Client: The target is transcription elongation factor SPT4 from Debaryomyces hansenii.

Target sequence: MSARSERACMLCGIIQPFRKFVDFGCPNCESVLHFQDNEDNQVQDCTSPSFEGLVALGDETKSPGGERLRIDSFVAGLYAVKINGKLPPHIIGDLADQNISYRPRDGSAED

Starting minibinder: DENYIYWYDKKDDIYIEIDLSKGYLIIYALNKKLFRKALDKSDEIFYKNFSNDEEDKRKYKRLKKLMLKVR

Consultant: All structures and binding outcomes here are computed predictions, not measurements.

Client: Does mutating the binder's leucine 25 and isoleucine 26 to methionine, leucine 66 to tryptophan and lysine 69 to serine strengthen binding?

Consultant: No, predicted binding gets weaker, so the starting design remains the parent. In it, Leu25 pairs backbones with target Ala56, and Ile26 rests against target Val55. The mutant cannot be placed reliably, so its contacts cannot explain the loss.

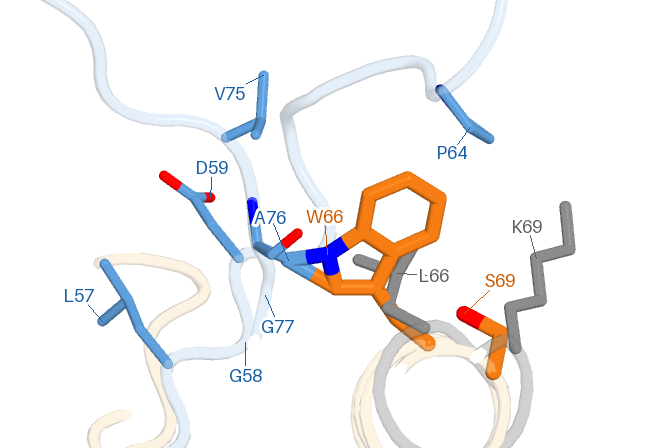
Leucine 66 to tryptophan and lysine 69 to serine near target Leu57 and Gly77, with the parent overlaid on the new pose, old side chains gray, new ones orange and target residues blue. Dashes in these pictures mark polar contacts in a single prediction; the text counts only contacts that most of the models share.

Client: Valine 70 to tyrosine: good idea or bad idea?

Consultant: Good idea, predicted affinity rises, and this becomes the parent. Val70, on the binder's second helix, touches target Leu54 and Leu78. Tyrosine keeps both, reaches target Ala3 and hydrogen-bonds to target Glu6. The larger side chain probably covers this partly hydrophobic patch better, though the pose also shifts, bringing binder Met67 against target Val55.

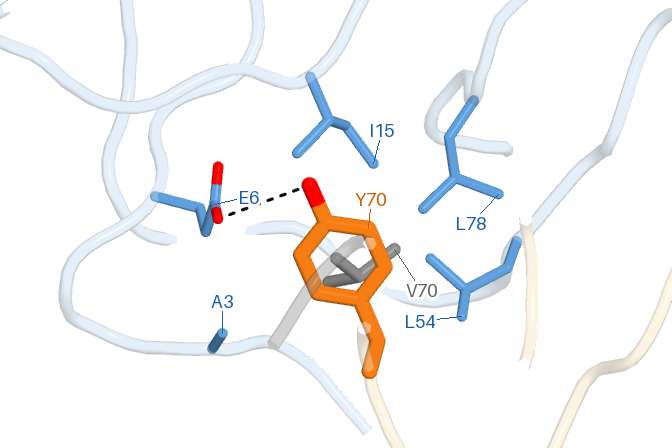
Valine 70 to tyrosine among target Ala3, Glu6, Leu54 and Leu78.

Client: Good or bad for binding: lysine 22 to glutamate, isoleucine 27 and phenylalanine 35 to valine, and leucine 63 to glutamine?

Consultant: Bad, with a large predicted loss, so the parent stays. Its Phe35 lies against target Leu54, and its Leu63 against target Ala56 and Leu57. Shrinking one and making the other polar may spoil that hydrophobic fit, but no trustworthy pose emerges to show it.

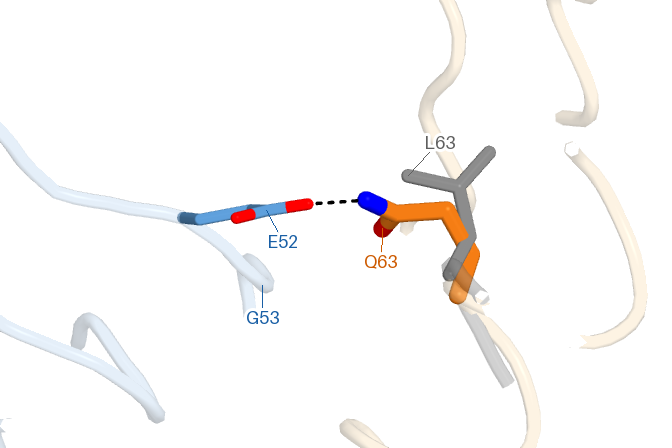
Leucine 63 to glutamine, with the parent overlaid on the new pose and target Glu52 and Gly53 drawn.

Client: Does binding strengthen with tyrosine 24 to aspartate, phenylalanine 35 to tryptophan, lysine 59 to arginine and tyrosine 70 to isoleucine?

Consultant: No, it is predicted to get far weaker, and the step is dropped. Isoleucine cannot make Tyr70's hydrogen bond to target Glu6, and aspartate puts a charge where Tyr24 touches nonpolar target Leu57. Either could hurt, but the mutant's placement is too uncertain to assign blame.

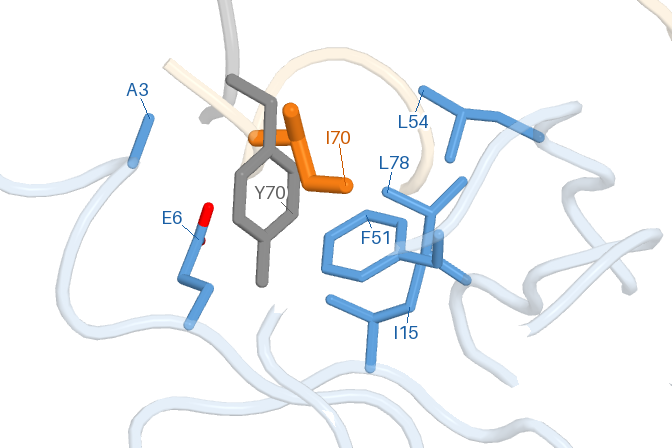
Tyrosine 70 to isoleucine near target Glu6, Leu54 and Leu78.

Client: Isoleucine 26 to threonine, aspartate 56 to tyrosine and tyrosine 70 to methionine: good idea or bad?

Consultant: Neither, really. Modelled binding holds steady, and the parent is unchanged. Threonine keeps isoleucine's contact with target Val55, while binder position 56 has no lasting contact either way. Met70 loses the hydrogen bond to target Glu6 but touches target Met1, Phe51, Leu54 and Leu78, which may compensate.

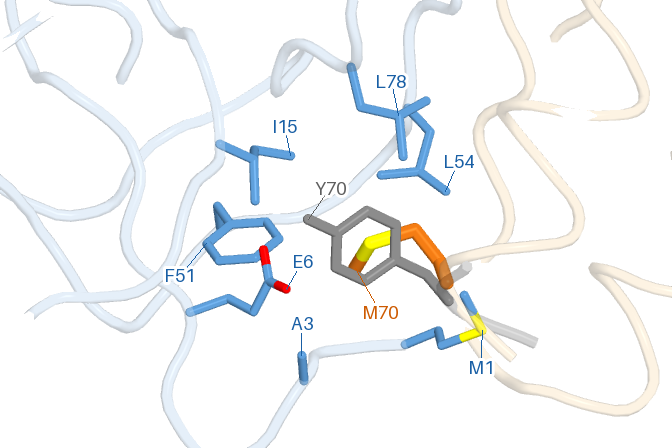
Tyrosine 70 to methionine among target Met1, Phe51, Leu54 and Leu78.

Client: Good or bad: lysine 22 to tyrosine, isoleucine 26 to threonine, leucine 30 to lysine and arginine 62 to lysine?

Consultant: Good. Computed binding improves, and all four enter the parent. Binder Lys62 forms a salt bridge with target Asp59, which the arginine only grazes. Binder loop position 22 still just brushes the target, Thr26 holds the contact with target Val55, and position 30 stays out of the interface. The charge pair is a plausible contributor, but this step does not isolate it.

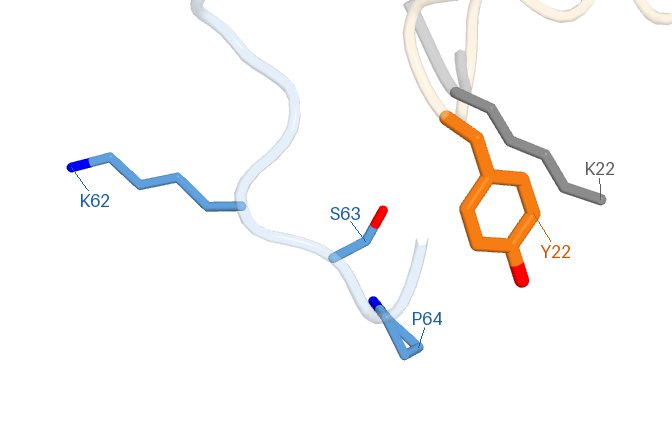
Lysine 22 to tyrosine beside target Lys62, Ser63 and Pro64.

Client: Does lysine 69 to glutamine strengthen binding?

Consultant: No, predicted binding weakens, so the binder keeps Lys69. It forms a salt bridge with target Glu6, which neutral glutamine hardly reaches. Neighboring Tyr70 also loses its hydrogen bond to that glutamate. A positive charge seems to help anchor this end of the helix.

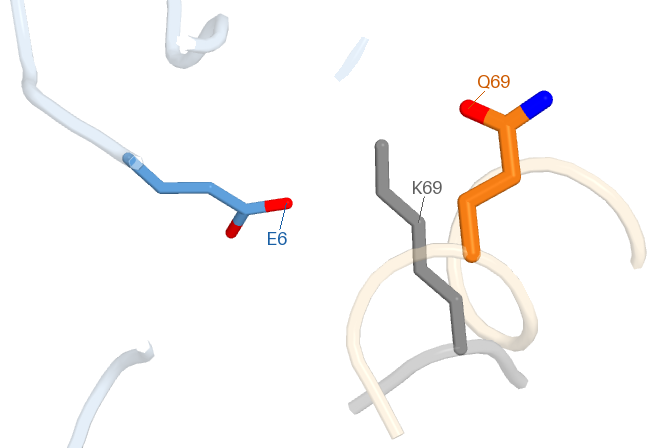
Lysine 69 to glutamine beside target Glu6.

Client: Methionine 67 to alanine, leucine 68 to lysine and lysine 69 to arginine: good idea or bad?

Consultant: Bad idea; predicted binding drops sharply, and the parent stands. Met67 lies across target Leu54, Val55 and Ala56, a surface alanine is too short to cover. Binder position 68 has no stable contact, while Arg69 keeps the bridge to target Glu6 and adds a hydrogen bond to target Ile15's backbone. Lost hydrophobic bulk is the likeliest cause, though Tyr70's hydrogen bond goes too.

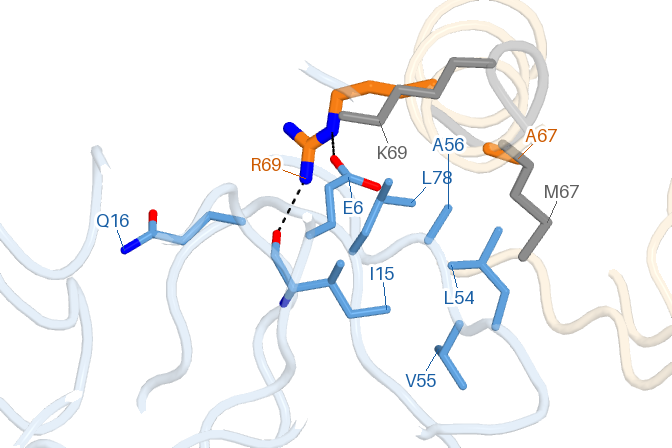
Methionine 67 to alanine and lysine 69 to arginine near target Glu6, Ile15, Leu54 and Ala56.

Client: Good or bad: tyrosine 28 to asparagine, alanine 29 to valine, asparagine 52 to lysine and tyrosine 70 to methionine?

Consultant: Neither good nor bad in the predictions, so none carries forward. Asn28 still touches target Gly53 but loses tyrosine's hydrogen bond to target Glu52. Met70 preserves the contacts with target Phe51, Leu54 and Leu78, and the other mutations sit off the interface. The salt bridges to target Asp59 and Glu6 disappear, so the contacts do not readily explain the even result.

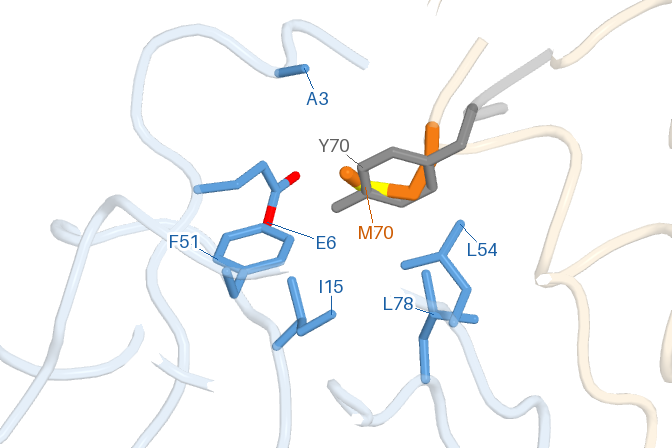
Tyrosine 70 to methionine near target Glu6, Phe51, Leu54 and Leu78.

Client: Does tyrosine 24 to proline strengthen binding?

Consultant: No, modelled binding gets weaker, and Tyr24 stays. It leans on target Val55, which proline only skims. Proline also lacks a backbone NH and suits strands poorly, so it may distort the binder's third strand, which pairs with the target. Farther away, binder Lys69 and Tyr70 lose their polar links to target Glu6.

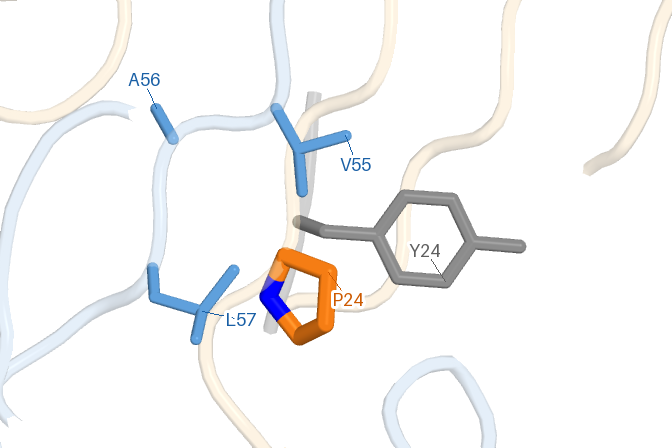
Tyrosine 24 to proline beside target Val55, Ala56 and Leu57.

Client: Serine 51 to glycine, lysine 69 to arginine and tyrosine 70 to methionine: good idea or bad?

Consultant: Good idea, predicted affinity rises slightly, making this the parent. Arg69 retains the salt bridge to target Glu6 and also hydrogen-bonds to target Ile15's backbone, as its broad guanidinium group allows. Met70 gives up tyrosine's hydrogen bond but covers the same hydrophobic patch, and binder position 51 has no persistent contact. Since earlier steps containing Met70 come out even, arginine may supply the gain.

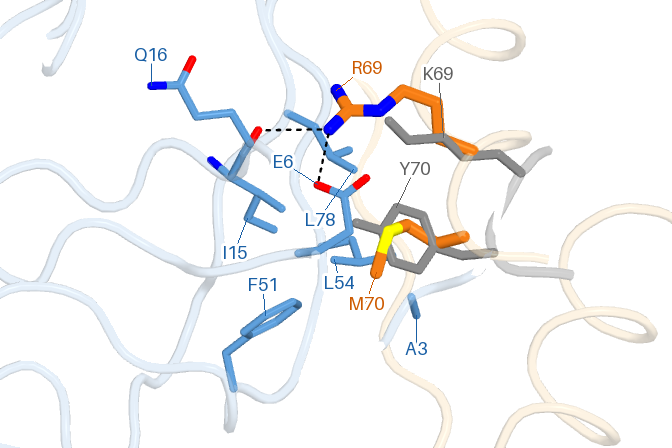
Tyrosine 70 to methionine and lysine 69 to arginine among target Glu6, Ile15, Phe51 and Leu78.

Client: Good or bad: threonine 26 to isoleucine, asparagine 49 to tyrosine, glutamate 55 to lysine and arginine 69 to glutamine?

Consultant: Bad. Computed binding falls, and the parent is kept. Gln69 loses arginine's links to target Glu6 and Ile15. Ile26 touches target Leu69 as well as Val55, while binder positions 49 and 55 make no steady contact. Glutamine is the main suspect, since it also lowers predicted binding when it alone replaces Lys69.

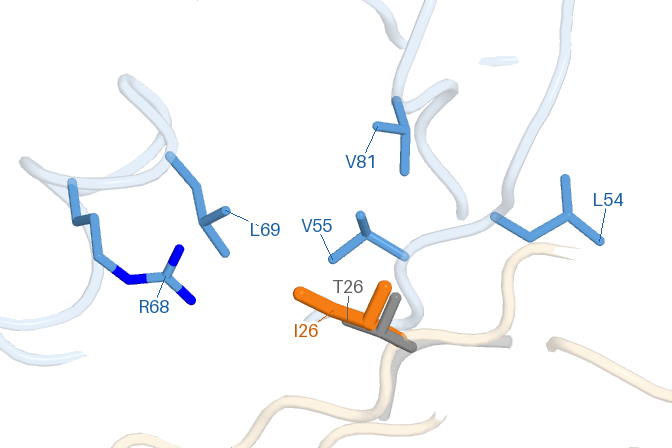
Threonine 26 to isoleucine near target Val55, Arg68 and Leu69.

Client: Does isoleucine 27 to valine strengthen binding?

Consultant: No, predicted binding stays about the same, and Ile27 remains. Either residue hydrogen-bonds to target Leu54 backbone to backbone, which probably makes the shorter side chain tolerable. Binder Met67 loses some packing and Arg69 its salt bridge, while binder Ser21 gains a backbone bond to target Lys62, perhaps offsetting them.

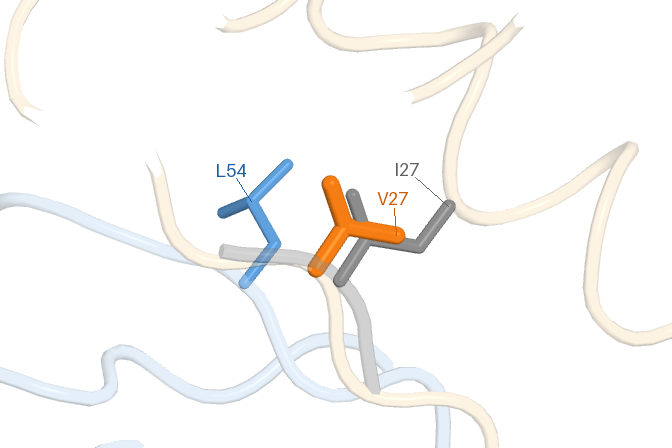
Isoleucine 27 to valine beside target Leu54.

Client: Threonine 26 to isoleucine alone: good idea or bad?

Consultant: Good idea, with a slight rise in predicted affinity, and it is kept. Both residues touch target Val55, but wholly nonpolar isoleucine probably matches it better. Binder Glu17 also gains a salt bridge with target Arg68, and Tyr22 settles against target Pro64. This suggests that the earlier gain accompanying Thr26 comes from its companion mutations.

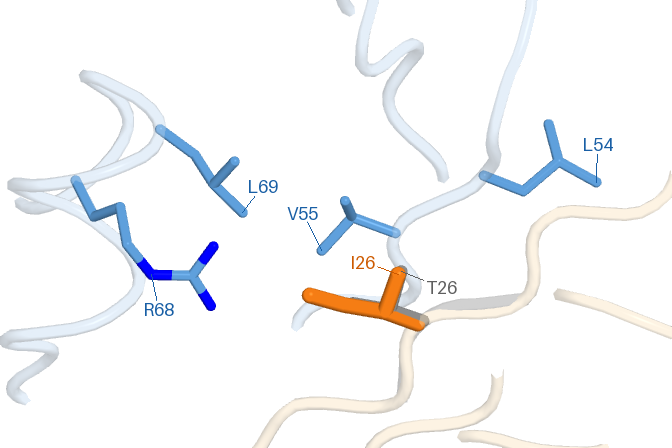
Threonine 26 to isoleucine near target Leu54, Val55, Arg68 and Leu69.

Client: Which design comes out best?

Consultant: That one. It is predicted to bind far better than the start, with moderate confidence in the interface. It carries Tyr22, Lys30, Gly51, Lys62, Arg69 and Met70, with the original Ile26 restored.

Final sequence: DENYIYWYDKKDDIYIEIDLSYGYLIIYAKNKKLFRKALDKSDEIFYKNFGNDEEDKRKYKKLKKLMLRMR

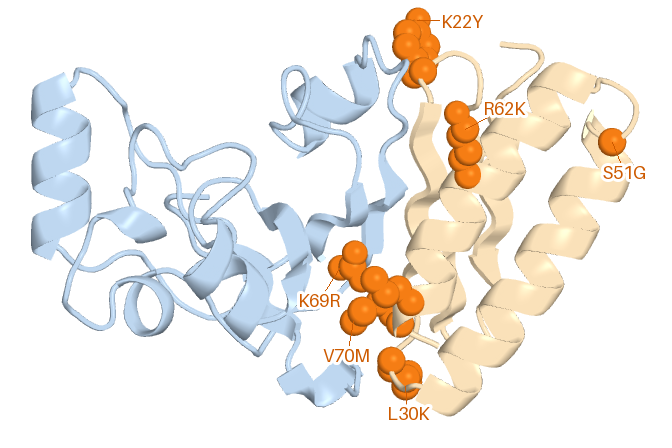
The final complex, with the target pale blue, the binder pale orange and side chains that differ from the start as orange spheres.

Client: What does this target want from a binder?

Consultant: The predictions favor a strand whose backbone at Gly23, Leu25 and Ile27 pairs with target Gly58, Ala56 and Leu54, with isoleucine narrowly preferred at binder position 26. They favor sizable hydrophobic side chains, namely binder Phe35, Leu63, Leu66 and Met67, over that same target strand. At binder position 70, tyrosine or methionine covers target Phe51, Leu54 and Leu78.

Around that core, they favor complementary charges: lysine or arginine at binder position 69 for target Glu6 and, less certainly, binder Lys62 for target Asp59 and binder Glu17 for target Arg68. In the binder, they argue against proline at 24 and glutamine at 69. From combined mutations only, they also caution against shrinking Met67 or putting polar residues in place of Tyr24 and Leu63.